The target is a FlgN family protein from Peptostreptococcaceae incertae sedis.

Target sequence: MDKHITTLMDISEKKHILLLEIYELTKLQESYIKNEDDNSLLDIIQKKQTRIDEINDLDKQFYDLYSKLKKELGVDSLEDIKGDYPKLKKLKNIVSDIMFVLEKISILEKENEKKLKIEMDKIKTQMKSINTTIKANKGYNTKYNYVQGIFVDNKK

Starting nanobody, numbered sequentially like the target: QVQLVESGGGLVQAGGTLKLSCAASGSISSFIFMAWYRQAPGKQRELVASILSGGMTLYADSVKGRFTISKDNAENTLYLRMNSLKPEDTAVYYCKALRIRNYRFNDYWGQGTQVTVSS

Predicted complex (target, then binder):
Amino acid sequence: MDKHITTLMDISEKKHILLLEIYELTKLQESYIKNEDDNSLLDIIQKKQTRIDEINDLDKQFYDLYSKLKKELGVDSLEDIKGDYPKLKKLKNIVSDIMFVLEKISILEKENEKKLKIEMDKIKTQMKSINTTIKANKGYNTKYNYVQGIFVDNKK
Amino acid sequence: QVQLVESGGGLVQAGGTLKLSCAASGSISSFIFMAWYRQAPGKQRELVASILSGGMTLYADSVKGRFTISKDNAENTLYLRMNSLKPEDTAVYYCKALRIRNYRFNDYWGQGTQVTVSS
């Protein structure tokens, strides 16, 4: 039990660190949206995806070990174990911190979507005020199409 | 777009049992966590129980030992079994899920199901 809980804690700490990194990348995304830095936005998307892939692997490892531990102890949940187990309490705290960071990322992602829409609307207004430019007649808005593609979820 | 639909609410006497269900329109194996929240009249919505993708569960102190969260990936359904219900458990219960897709963190909420516990 004690070795398995230690391994679950290690997996959970690695996941927590990766999520904190994703949170920081998501904060940087806000700045790059405001500064209209498309190359940095692409770089952030790849860095976030790499960390998500690592988290998926950690979640599989956690699931396999947690399931094994429950079977070895004959319990449906580690909460069914009687007594005061400091390592189990620490594990629960780490997992609670993980949930907190997940919610912070989700909130910040929604804020970034709103800010991106504001910047796109500002660009549309500027294009209308120029309205005689040959660039508008060419039918290209590379930045607008590019940024819109980043936030489109094709399974919505 | 994932839809979540809660069911199983109703009127029950104190000490009673209810089982809530949250049916998803898609696979729930891809959610990084699923959770039940509740909102009593005049109060803020609060977390009741959660289950993360690794299988570990978390409970609010007020429901520990009485409520059990679980999921069935084959039926794409999240459950909340509520035992030893108290009048203070009276609330609208909401299902929430968080999914990561295309580097985005998307949350989904159900419409809610009413639970009323009479004294």
């Amino acid at each position: 039990m004690d070795k398995h809980i230690t391994t679950l804690m290690d997996i959970s700490e690695k996941k927590h660190i990766l999520l904190l990194e994703i949170y920081e990348l998501t904060k940087l995304q806000e700045s790059y949206i405001k500064n209209e830095d498309d190359n940095s936005l692409l770089d952030i998307i790849q860095k976030k995806q790499t960390r998500i892939d690592e988290i998926n692997d950690l979640d599989k490892q956690f699931y396999d070990l947690y399931s094994k531990l429950k079977k070895e102890l004959g319990v449906d949940s580690l909460e069914d174990i009687k007594g005061d187990y400091p390592k189990l309490k620490k594990l629960k705290n780490i997992v609670s911190d993980i949930m907190f960071v997940l919610e912070k990322i989700s909130i910040l992602e929604k804020e970034n979507e709103k800010k991106l829409k504001i910047e796109m609307d500002k660009i549309k207004t500027q294009m209308k005020s120029i309205n005689t430019t040959i660039k508008a007649n060419k039918g290209y808005n590379t930045k607008y199409n590019y940024v819109q593609g980043i936030f489109v979820d094709n399974k919505k | 777009q994932v839809q979540l639909v809660e069911s199983g609410g109703g009127l029950v006497q104190a000490g009673g049992t209810l089982k809530l269900s949250c049916a998803a329109s898609g696979s729930i194996s891809s959610f990084i966590f699923m959770a039940w929240y509740r909102q009593a009249p005049g109060k803020q919505r609060e977390l009741v129980a959660s289950i993360l993708s690794g299988g570990m569960t978390l409970y609010a102190d007020s429901v520990k030992g009485r409520f059990t969260i679980s999921k069935d990936n084959a039926e794409n359904t999240l459950y909340l079994r509520m035992n030893s219900l108290k009048p203070e458990d009276t609330a609208v219960y909401y299902c929430k899920a968080l999914r990561i897709r295309n580097y985005r963190f998307n949350d989904y909420w159900g419409q809610g199901t009413q639970v009323t516990v009479s004294s």

All structures and outcomes here are computed predictions, not measurements.

Problem: The binder gets histidine in place of both Tyr59, which touches target Glu79, and Phe105, whose target contacts include Leu19, Ile22, Leu102 and Ile105. Where does this variant land relative to the starting design?

Solution: Below it in the prediction, so the start remains the running best. His59 hydrogen-bonds to Glu79, but His105 shifts to target Lys110 and Glu113. Histidine is probably too polar for the hydrophobic patch it leaves.

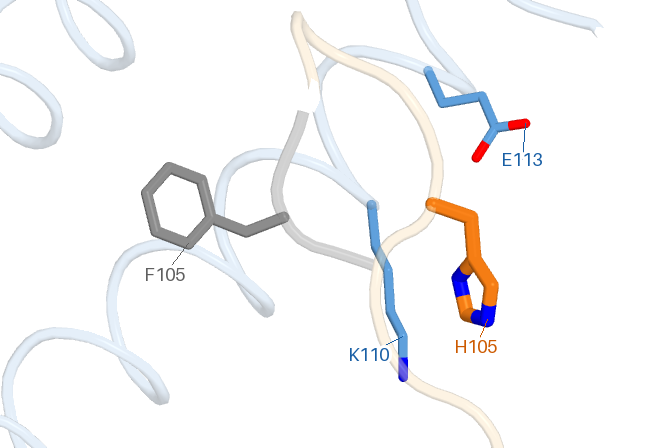
Histidine (orange) in place of Phe105 (gray, overlaid on the new pose), with target Lys110 and Glu113 (blue). Here and below, any dashes link polar atoms that lie close in one sampled model; the text goes by what most predictions agree on, which may be fewer bonds.

Problem: Binder Phe33 contacts target Met99, Leu102 and Glu103, and binder Leu58 contacts Val95 and Ser96. Is tyrosine in place of Phe33, with threonine in place of Leu58, likely to hurt the interaction?

Solution: No, it is predicted to stay about the same, and neither mutation is kept. Both new residues rest only against target Met99. Added contacts from binder Leu52 to target Ile98 and Met99 may offset the losses.

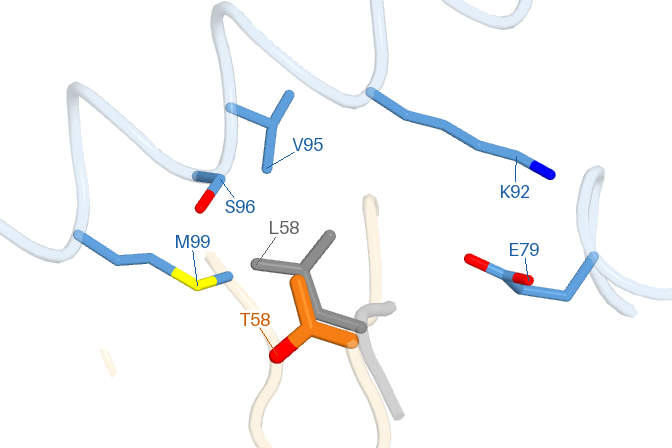
Threonine in place of Leu58, near target Val95, Ser96 and Met99.

Problem: Binder Ser53 hydrogen-bonds to target Asp59, and binder Arg104 forms a salt bridge with Glu113. Rate isoleucine in place of Ser53, with glutamine in place of Arg104, as positive, negative or null for affinity.

Solution: Positive, by prediction, and both mutations enter the running best. Ile53 lies against Asp59, while Gln104 only grazes target Glu109. Neither polar link seems essential, though the contacts do not explain the gain.

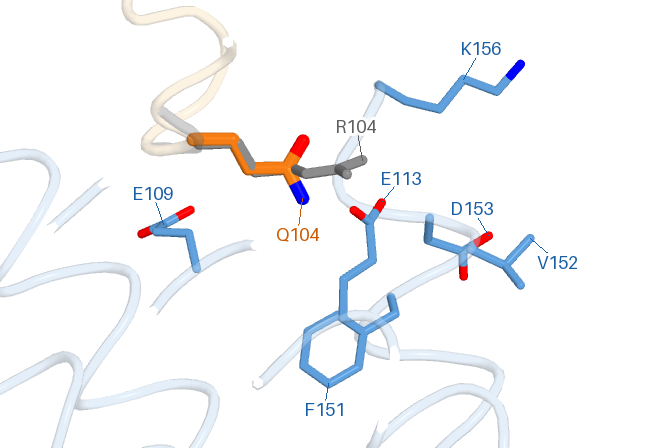
Glutamine in place of Arg104, near target Glu109 and Glu113.

Problem: The binder takes leucine in place of both Ser50 and Tyr103, and tyrosine in place of Phe105. The old residues touch target Met99, Ile45 and the Ile22 patch, respectively. Where does this variant land against the running best?

Solution: Far below it, with no reliable binding pose predicted. Crowding at position 50, a lost ring at 103 or a buried hydroxyl at 105 could each be responsible.

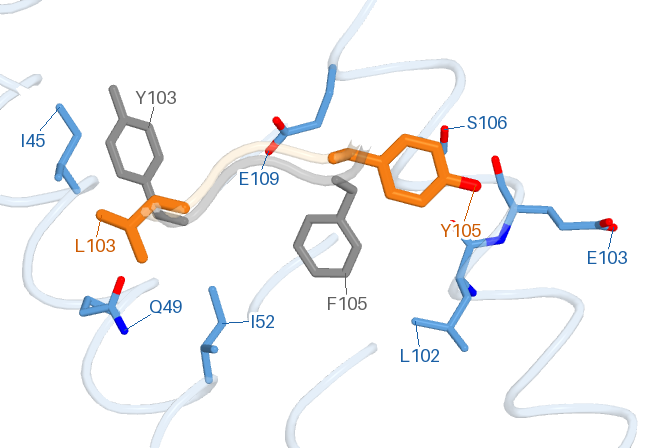
Leucine in place of Tyr103 and tyrosine in place of Phe105, overlaid on the earlier pose near target Ile45, Gln49 and Leu102.

Problem: Binder Gly55 brushes target Tyr66, and binder Ile100 rests on target Ile52. Would leucine in place of both hurt the interaction?

Solution: Yes, the predicted harm is large, and the binder's placement becomes uncertain. Glycine may allow a CDR2 turn that leucine strains, but the two mutations cannot be separated here.

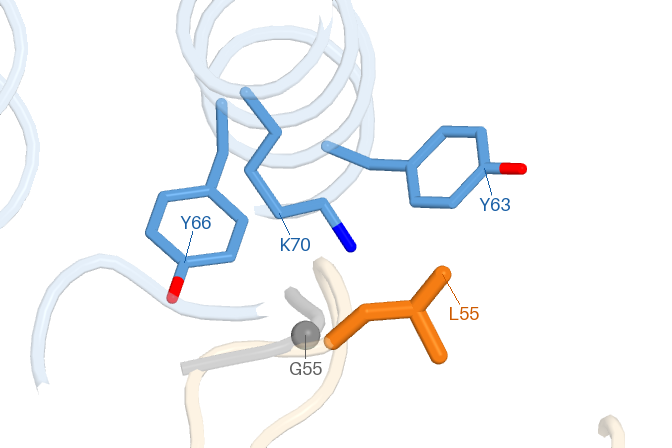
Leucine in place of Gly55, near target Tyr63, Tyr66 and Lys70.

Problem: Binder Ile32 contacts target Leu102, while binder Leu98 skims Leu102 and Ser106, and binder Asn102 skims Gln49 and Asn154. How do valine in place of Ile32, glutamine in place of Leu98 and aspartate in place of Asn102 rate for affinity?

Solution: Strongly negative, as modelled. The binder adopts another pose, with Val32 on target Leu20, Gln98 near target Tyr23 and Asp102 without a steady partner. Reduced hydrophobic cover around Leu102 may undermine the original fit.

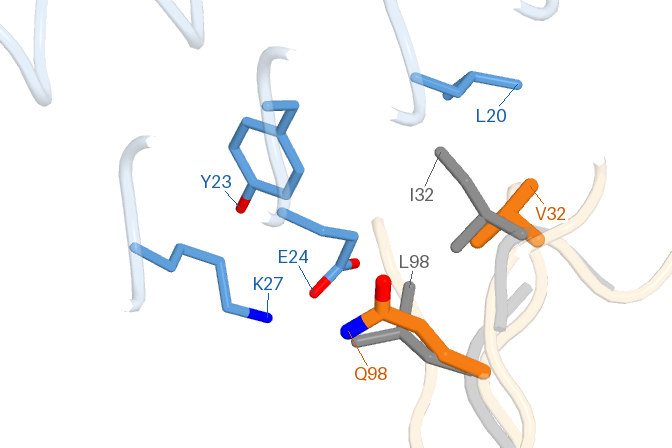
Valine in place of Ile32 and glutamine in place of Leu98, with the old binder overlaid, near target Leu20, Tyr23, Glu24 and Lys27.

Problem: Binder Met56 sits in a target pocket of Phe62, Tyr66, Leu91, Lys92 and Val95, while binder Ile53 and Ile100 touch target Asp59 and Ile52. Where does a variant with arginine in place of Met56, serine in place of Ile53 and phenylalanine in place of Ile100 land?

Solution: Far below the running best, and no dependable complex is predicted. Putting arginine's charge into a largely hydrophobic pocket is a plausible cause.

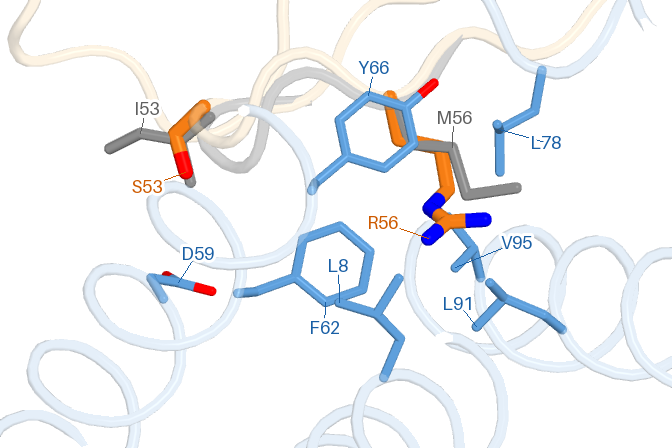
Arginine in place of Met56 and serine in place of Ile53, overlaid on the earlier pose near target Asp59, Phe62 and Tyr66.

Problem: Binder Ile100 touches target Ile52, and binder Asp107 pairs with target Lys110. Is leucine in place of Ile100, with glutamate in place of Asp107, likely to hurt?

Solution: Yes, it is predicted to hurt greatly. Both contacts survive, and Glu107 adds a hydrogen bond to target Ser106, but it also approaches target Glu103, which loses contact with binder Phe33. The longer acid probably brings repulsion between the two negative charges.

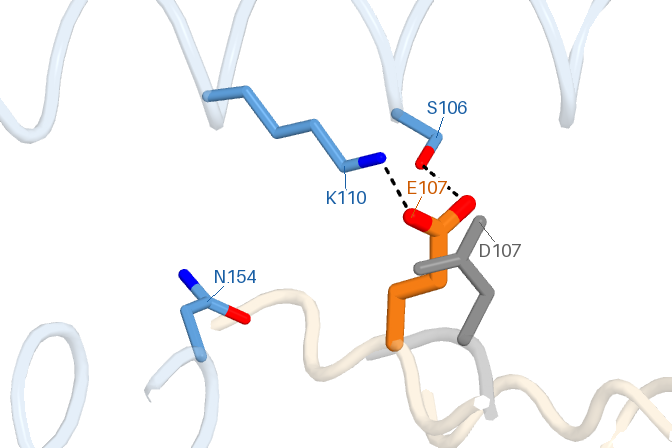
Glutamate in place of Asp107, near target Ser106 and Lys110.

Problem: Binder Phe33 lies against target Met99, Leu102 and Glu103. Binder Tyr103 touches target Ile45 and has a backbone hydrogen bond with Gln49. How do tyrosine in place of Phe33 and tryptophan in place of Tyr103 rate for affinity?

Solution: Positive, as computed, and both join the running best. Tyr33 keeps Met99 and Leu102 and hydrogen-bonds to Glu103. Trp103 retains the old contacts and reaches target Ile150. The hydroxyl, the broader ring or both may help, although Tyr33 brings no net gain alongside Thr58.

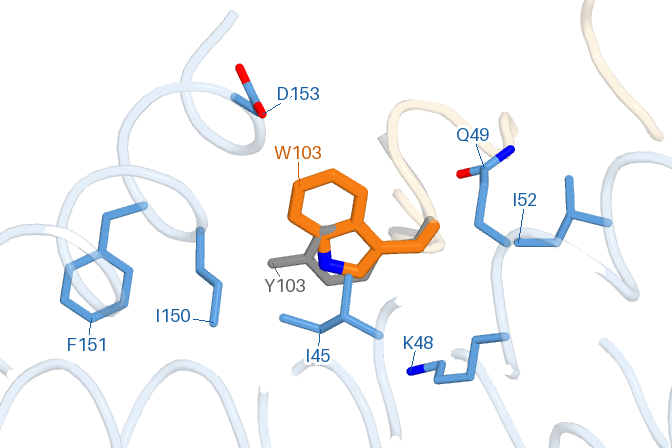
Tryptophan in place of Tyr103, near target Ile45, Gln49 and Ile150.

Problem: Binder Ile53 touches target Asp59, and binder Leu58 touches Lys92, Val95 and Ser96. Where does methionine in place of Ile53, with arginine in place of Leu58, land relative to the running best?

Solution: Below it, by prediction. Met53 keeps Asp59, while Arg58 hydrogen-bonds to Ser96 and meets target Met99 but leaves Lys92 and Val95. Losing hydrophobic contact with Val95 may outweigh the new bond.

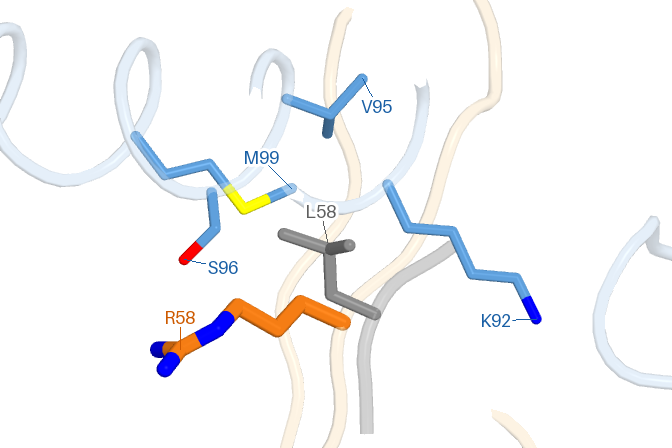
Arginine in place of Leu58, near target Lys92, Val95, Ser96 and Met99.

Problem: On the binder, Met56 fills the target's Phe62 pocket, Phe105 covers its Ile22 patch and Asn106 hydrogen-bonds to its Asn154. Would leucine in place of both Met56 and Phe105, with tyrosine in place of Asn106, hurt?

Solution: Yes, severely in the prediction, which settles on no clear pose. Reshaping two extensively packed side chains at once may be too disruptive, even though both stay hydrophobic.

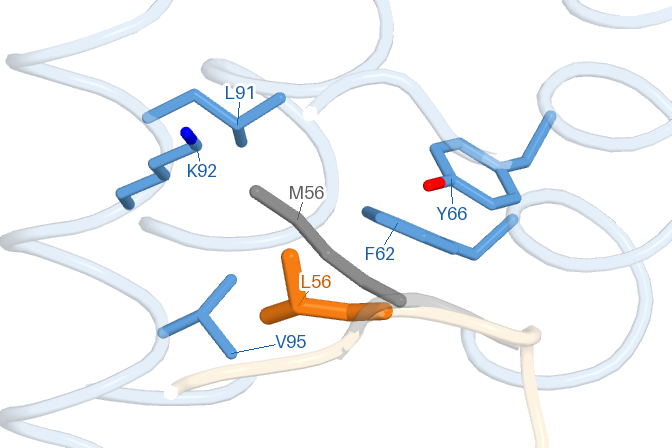
Leucine in place of Met56, overlaid on the earlier pose near target Phe62, Tyr66 and Val95.

Problem: The binder receives leucine in place of Met56, in that same pocket, and phenylalanine in place of Ile100, against target Ile52. Is this positive, negative or null for affinity?

Solution: Strongly negative, as predicted, with no trustworthy pose to inspect. Branched leucine may fit the pocket less well than slender, flexible methionine, but this pair does not isolate that effect.

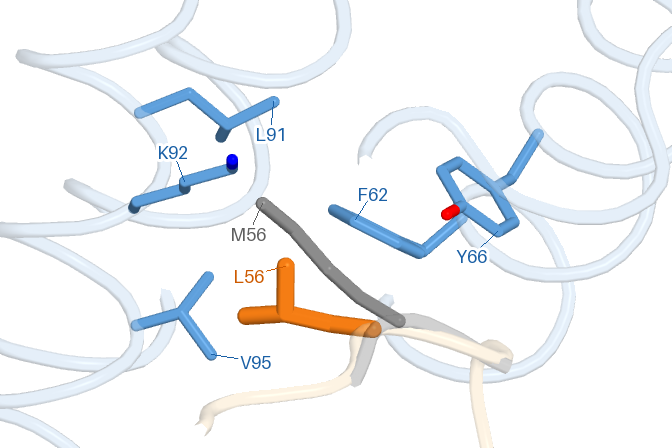
Leucine in place of Met56, superimposed on the earlier pose beside target Phe62, Leu91 and Lys92.

Problem: Binder Trp103 contacts target Ile45, Gln49 and Ile150, and binder Asp107 pairs with Lys110. Where does phenylalanine in place of Trp103, with proline in place of Asp107, land?

Solution: On par with the running best, as modelled, and it is not carried forward. Phe103 holds Ile45 and Gln49, while Pro107 gives up the salt bridge. Binder Phe105 gains contact with target Ile52 and backbone hydrogen bonds with Ser106 and Glu109, which may compensate.

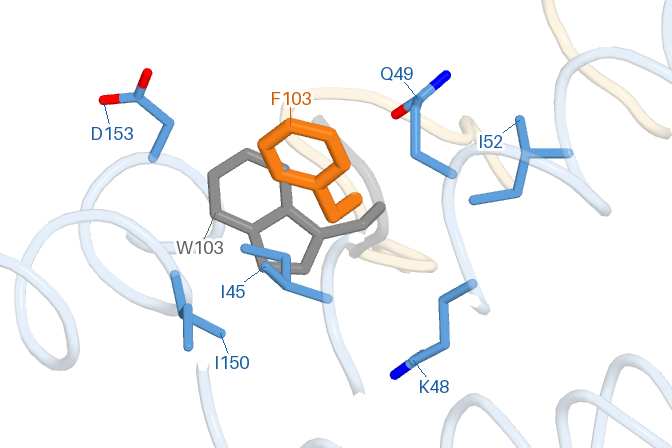
Phenylalanine in place of Trp103, near target Ile45, Gln49 and Ile150.

Problem: Binder Leu52, Ile100 and Asn106 contact target Val95, Ile52 and Asn154, respectively. Are isoleucine in place of Leu52, phenylalanine in place of Ile100 and tyrosine in place of Asn106 likely to hurt?

Solution: Yes, a large loss is predicted, and the binder cannot be placed reliably. Branching closer to the backbone at binder position 52 might disturb CDR2, though no contacts confirm this.

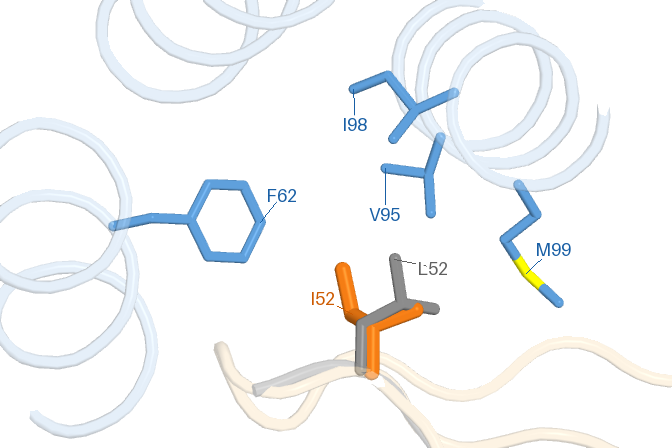
Isoleucine in place of binder Leu52, near target Phe62, Val95, Ile98 and Met99.

Problem: Binder Leu98 rests on target Leu102, and binder Ile100 on target Ile52. Rate asparagine in place of Leu98, with phenylalanine in place of Ile100, for affinity.

Solution: Strongly negative in the prediction, with the pose unresolved. Like the earlier glutamine, asparagine puts a polar amide beside Leu102, suggesting that binder position 98 needs a hydrophobic side chain.

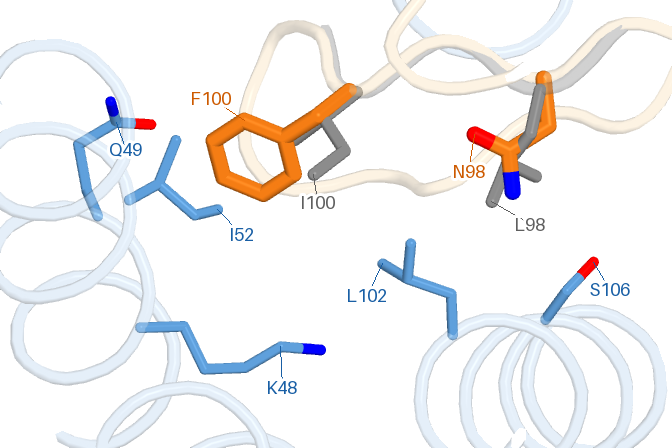
Asparagine in place of Leu98 and phenylalanine in place of Ile100, overlaid on the earlier pose near target Ile52 and Leu102.

Problem: Binder Tyr33 engages target Met99, Leu102 and Glu103, binder Thr57 grazes Ser77 and Glu79, and binder Leu58 touches Lys92, Val95 and Ser96. Where do lysine in place of Tyr33, leucine in place of Thr57 and histidine in place of Leu58 leave the design?

Solution: Far below the running best, in a different predicted pose. Lys33 pairs with target Glu24 but nears the like-charged Lys27, His58 meets target Leu28, and Leu57 has no lasting contact. Losing the packing at 33 and 58 probably loosens the original site.

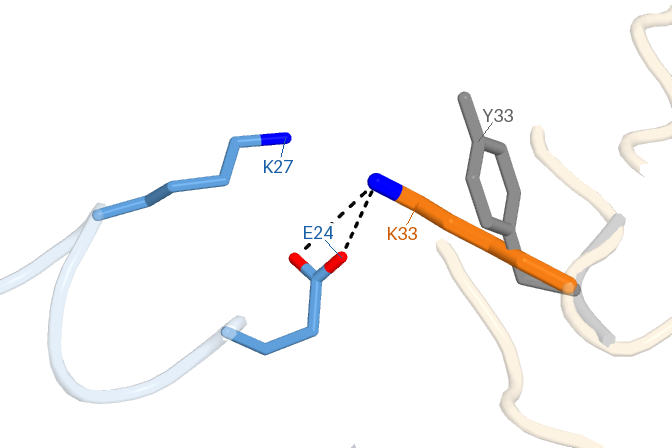
Lysine in place of Tyr33, with the old binder overlaid, near target Glu24 and Lys27.

Problem: Binder Ile32, Met56 and Ile100 touch the target's Leu102, Phe62 pocket and Ile52, respectively. Would leucine in place of both Ile32 and Met56, with phenylalanine in place of Ile100, hurt?

Solution: Yes, the expected harm is large. All three positions keep their partners, but binder Tyr33 leaves Leu102, and binder Tyr37 and Trp103 lose hydrogen bonds to target Glu103 and Gln49. Binder Asp107 also nears the like-charged Glu103. A subtle misfit may be spreading across the interface.

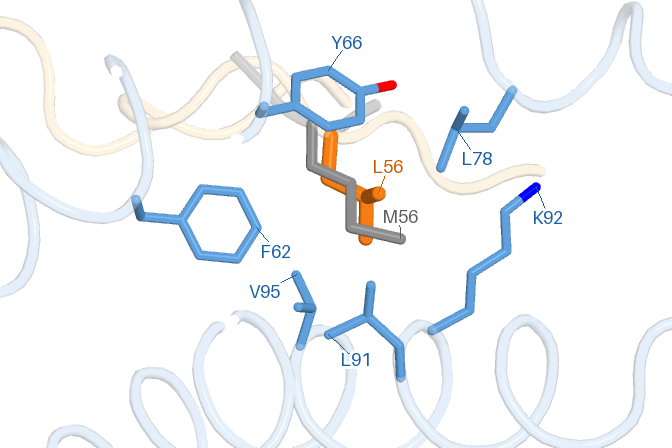
Leucine in place of Met56, among target Phe62, Tyr66, Leu91 and Val95.

Problem: Binder Ile32 and Ile100 touch target Leu102 and Ile52, and binder Asn106 hydrogen-bonds to Asn154. How do leucine in place of Ile32, phenylalanine in place of Ile100 and tyrosine in place of Asn106 rate for affinity?

Solution: Positive, by prediction, and all three are kept. Leu32 and Phe100 retain their partners, while Tyr106 has no steady one. Binder Phe105 trades target Leu102 for Ile52, and binder Trp103 loses Ile150 and its Gln49 hydrogen bond. Aromatic packing around Ile52 may help, but the contacts give no clear explanation. The previous variant shares Leu32 and Phe100, which points to Leu56 as its problem, although position 106 also differs.

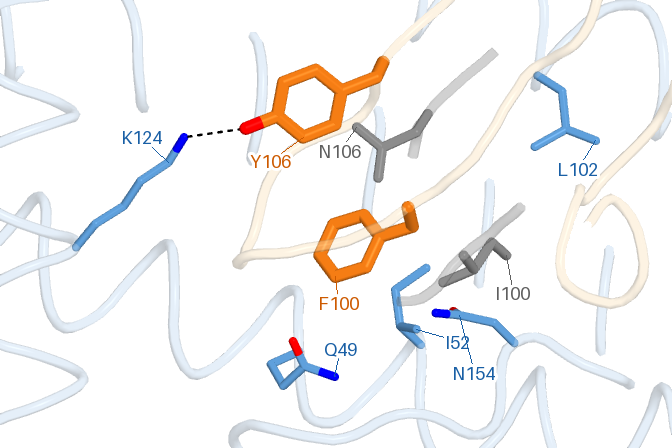
Tyrosine in place of Asn106 and phenylalanine in place of Ile100, near target Gln49, Ile52 and Asn154.

The overall best design carries Leu32, Tyr33, Ile53, Phe100, Trp103, Gln104 and Tyr106. It is predicted to be far better than the start, with a confidently modelled interface.

Final sequence: QVQLVESGGGLVQAGGTLKLSCAASGSISSFLYMAWYRQAPGKQRELVASILIGGMTLYADSVKGRFTISKDNAENTLYLRMNSLKPEDTAVYYCKALRFRNWQFYDYWGQGTQVTVSS

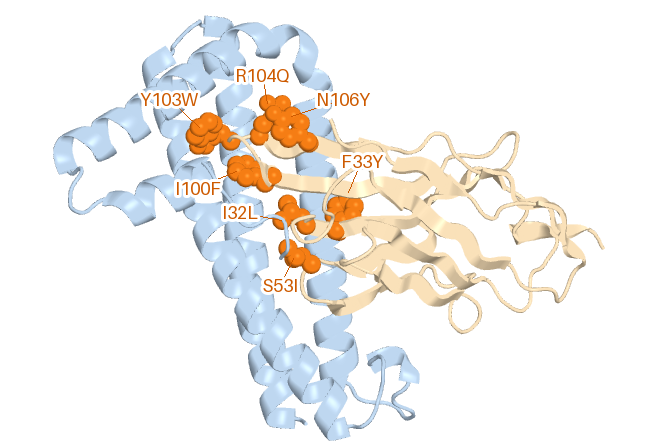
The final complex, with the target pale blue, the binder pale orange and the mutated side chains as orange spheres.

The predictions favor a binder that lays hydrophobic side chains along the target's helices. In CDR2, that means methionine at 56 for the target's Phe62 pocket, leucines at 52 and 58 over target Val95, and isoleucine at 53. Aliphatic residues at 32 and 98 cover target Leu102, while CDR3 aromatics at 100, 103 and 105 cover target Ile52, Ile45, Ile22 and Ile105.

The favored polar contacts center on target Glu103, which meets binder Tyr33, Tyr37 and Lys96. Binder Asp107 pairs with target Lys110, though that bridge appears replaceable.

The predictions disfavor leucine or arginine at binder position 56, polar residues at 98, replacements for Phe105, positive charges at 33 or 58, and a longer acid at 107. Each caution is an inference, since every variant combines mutations.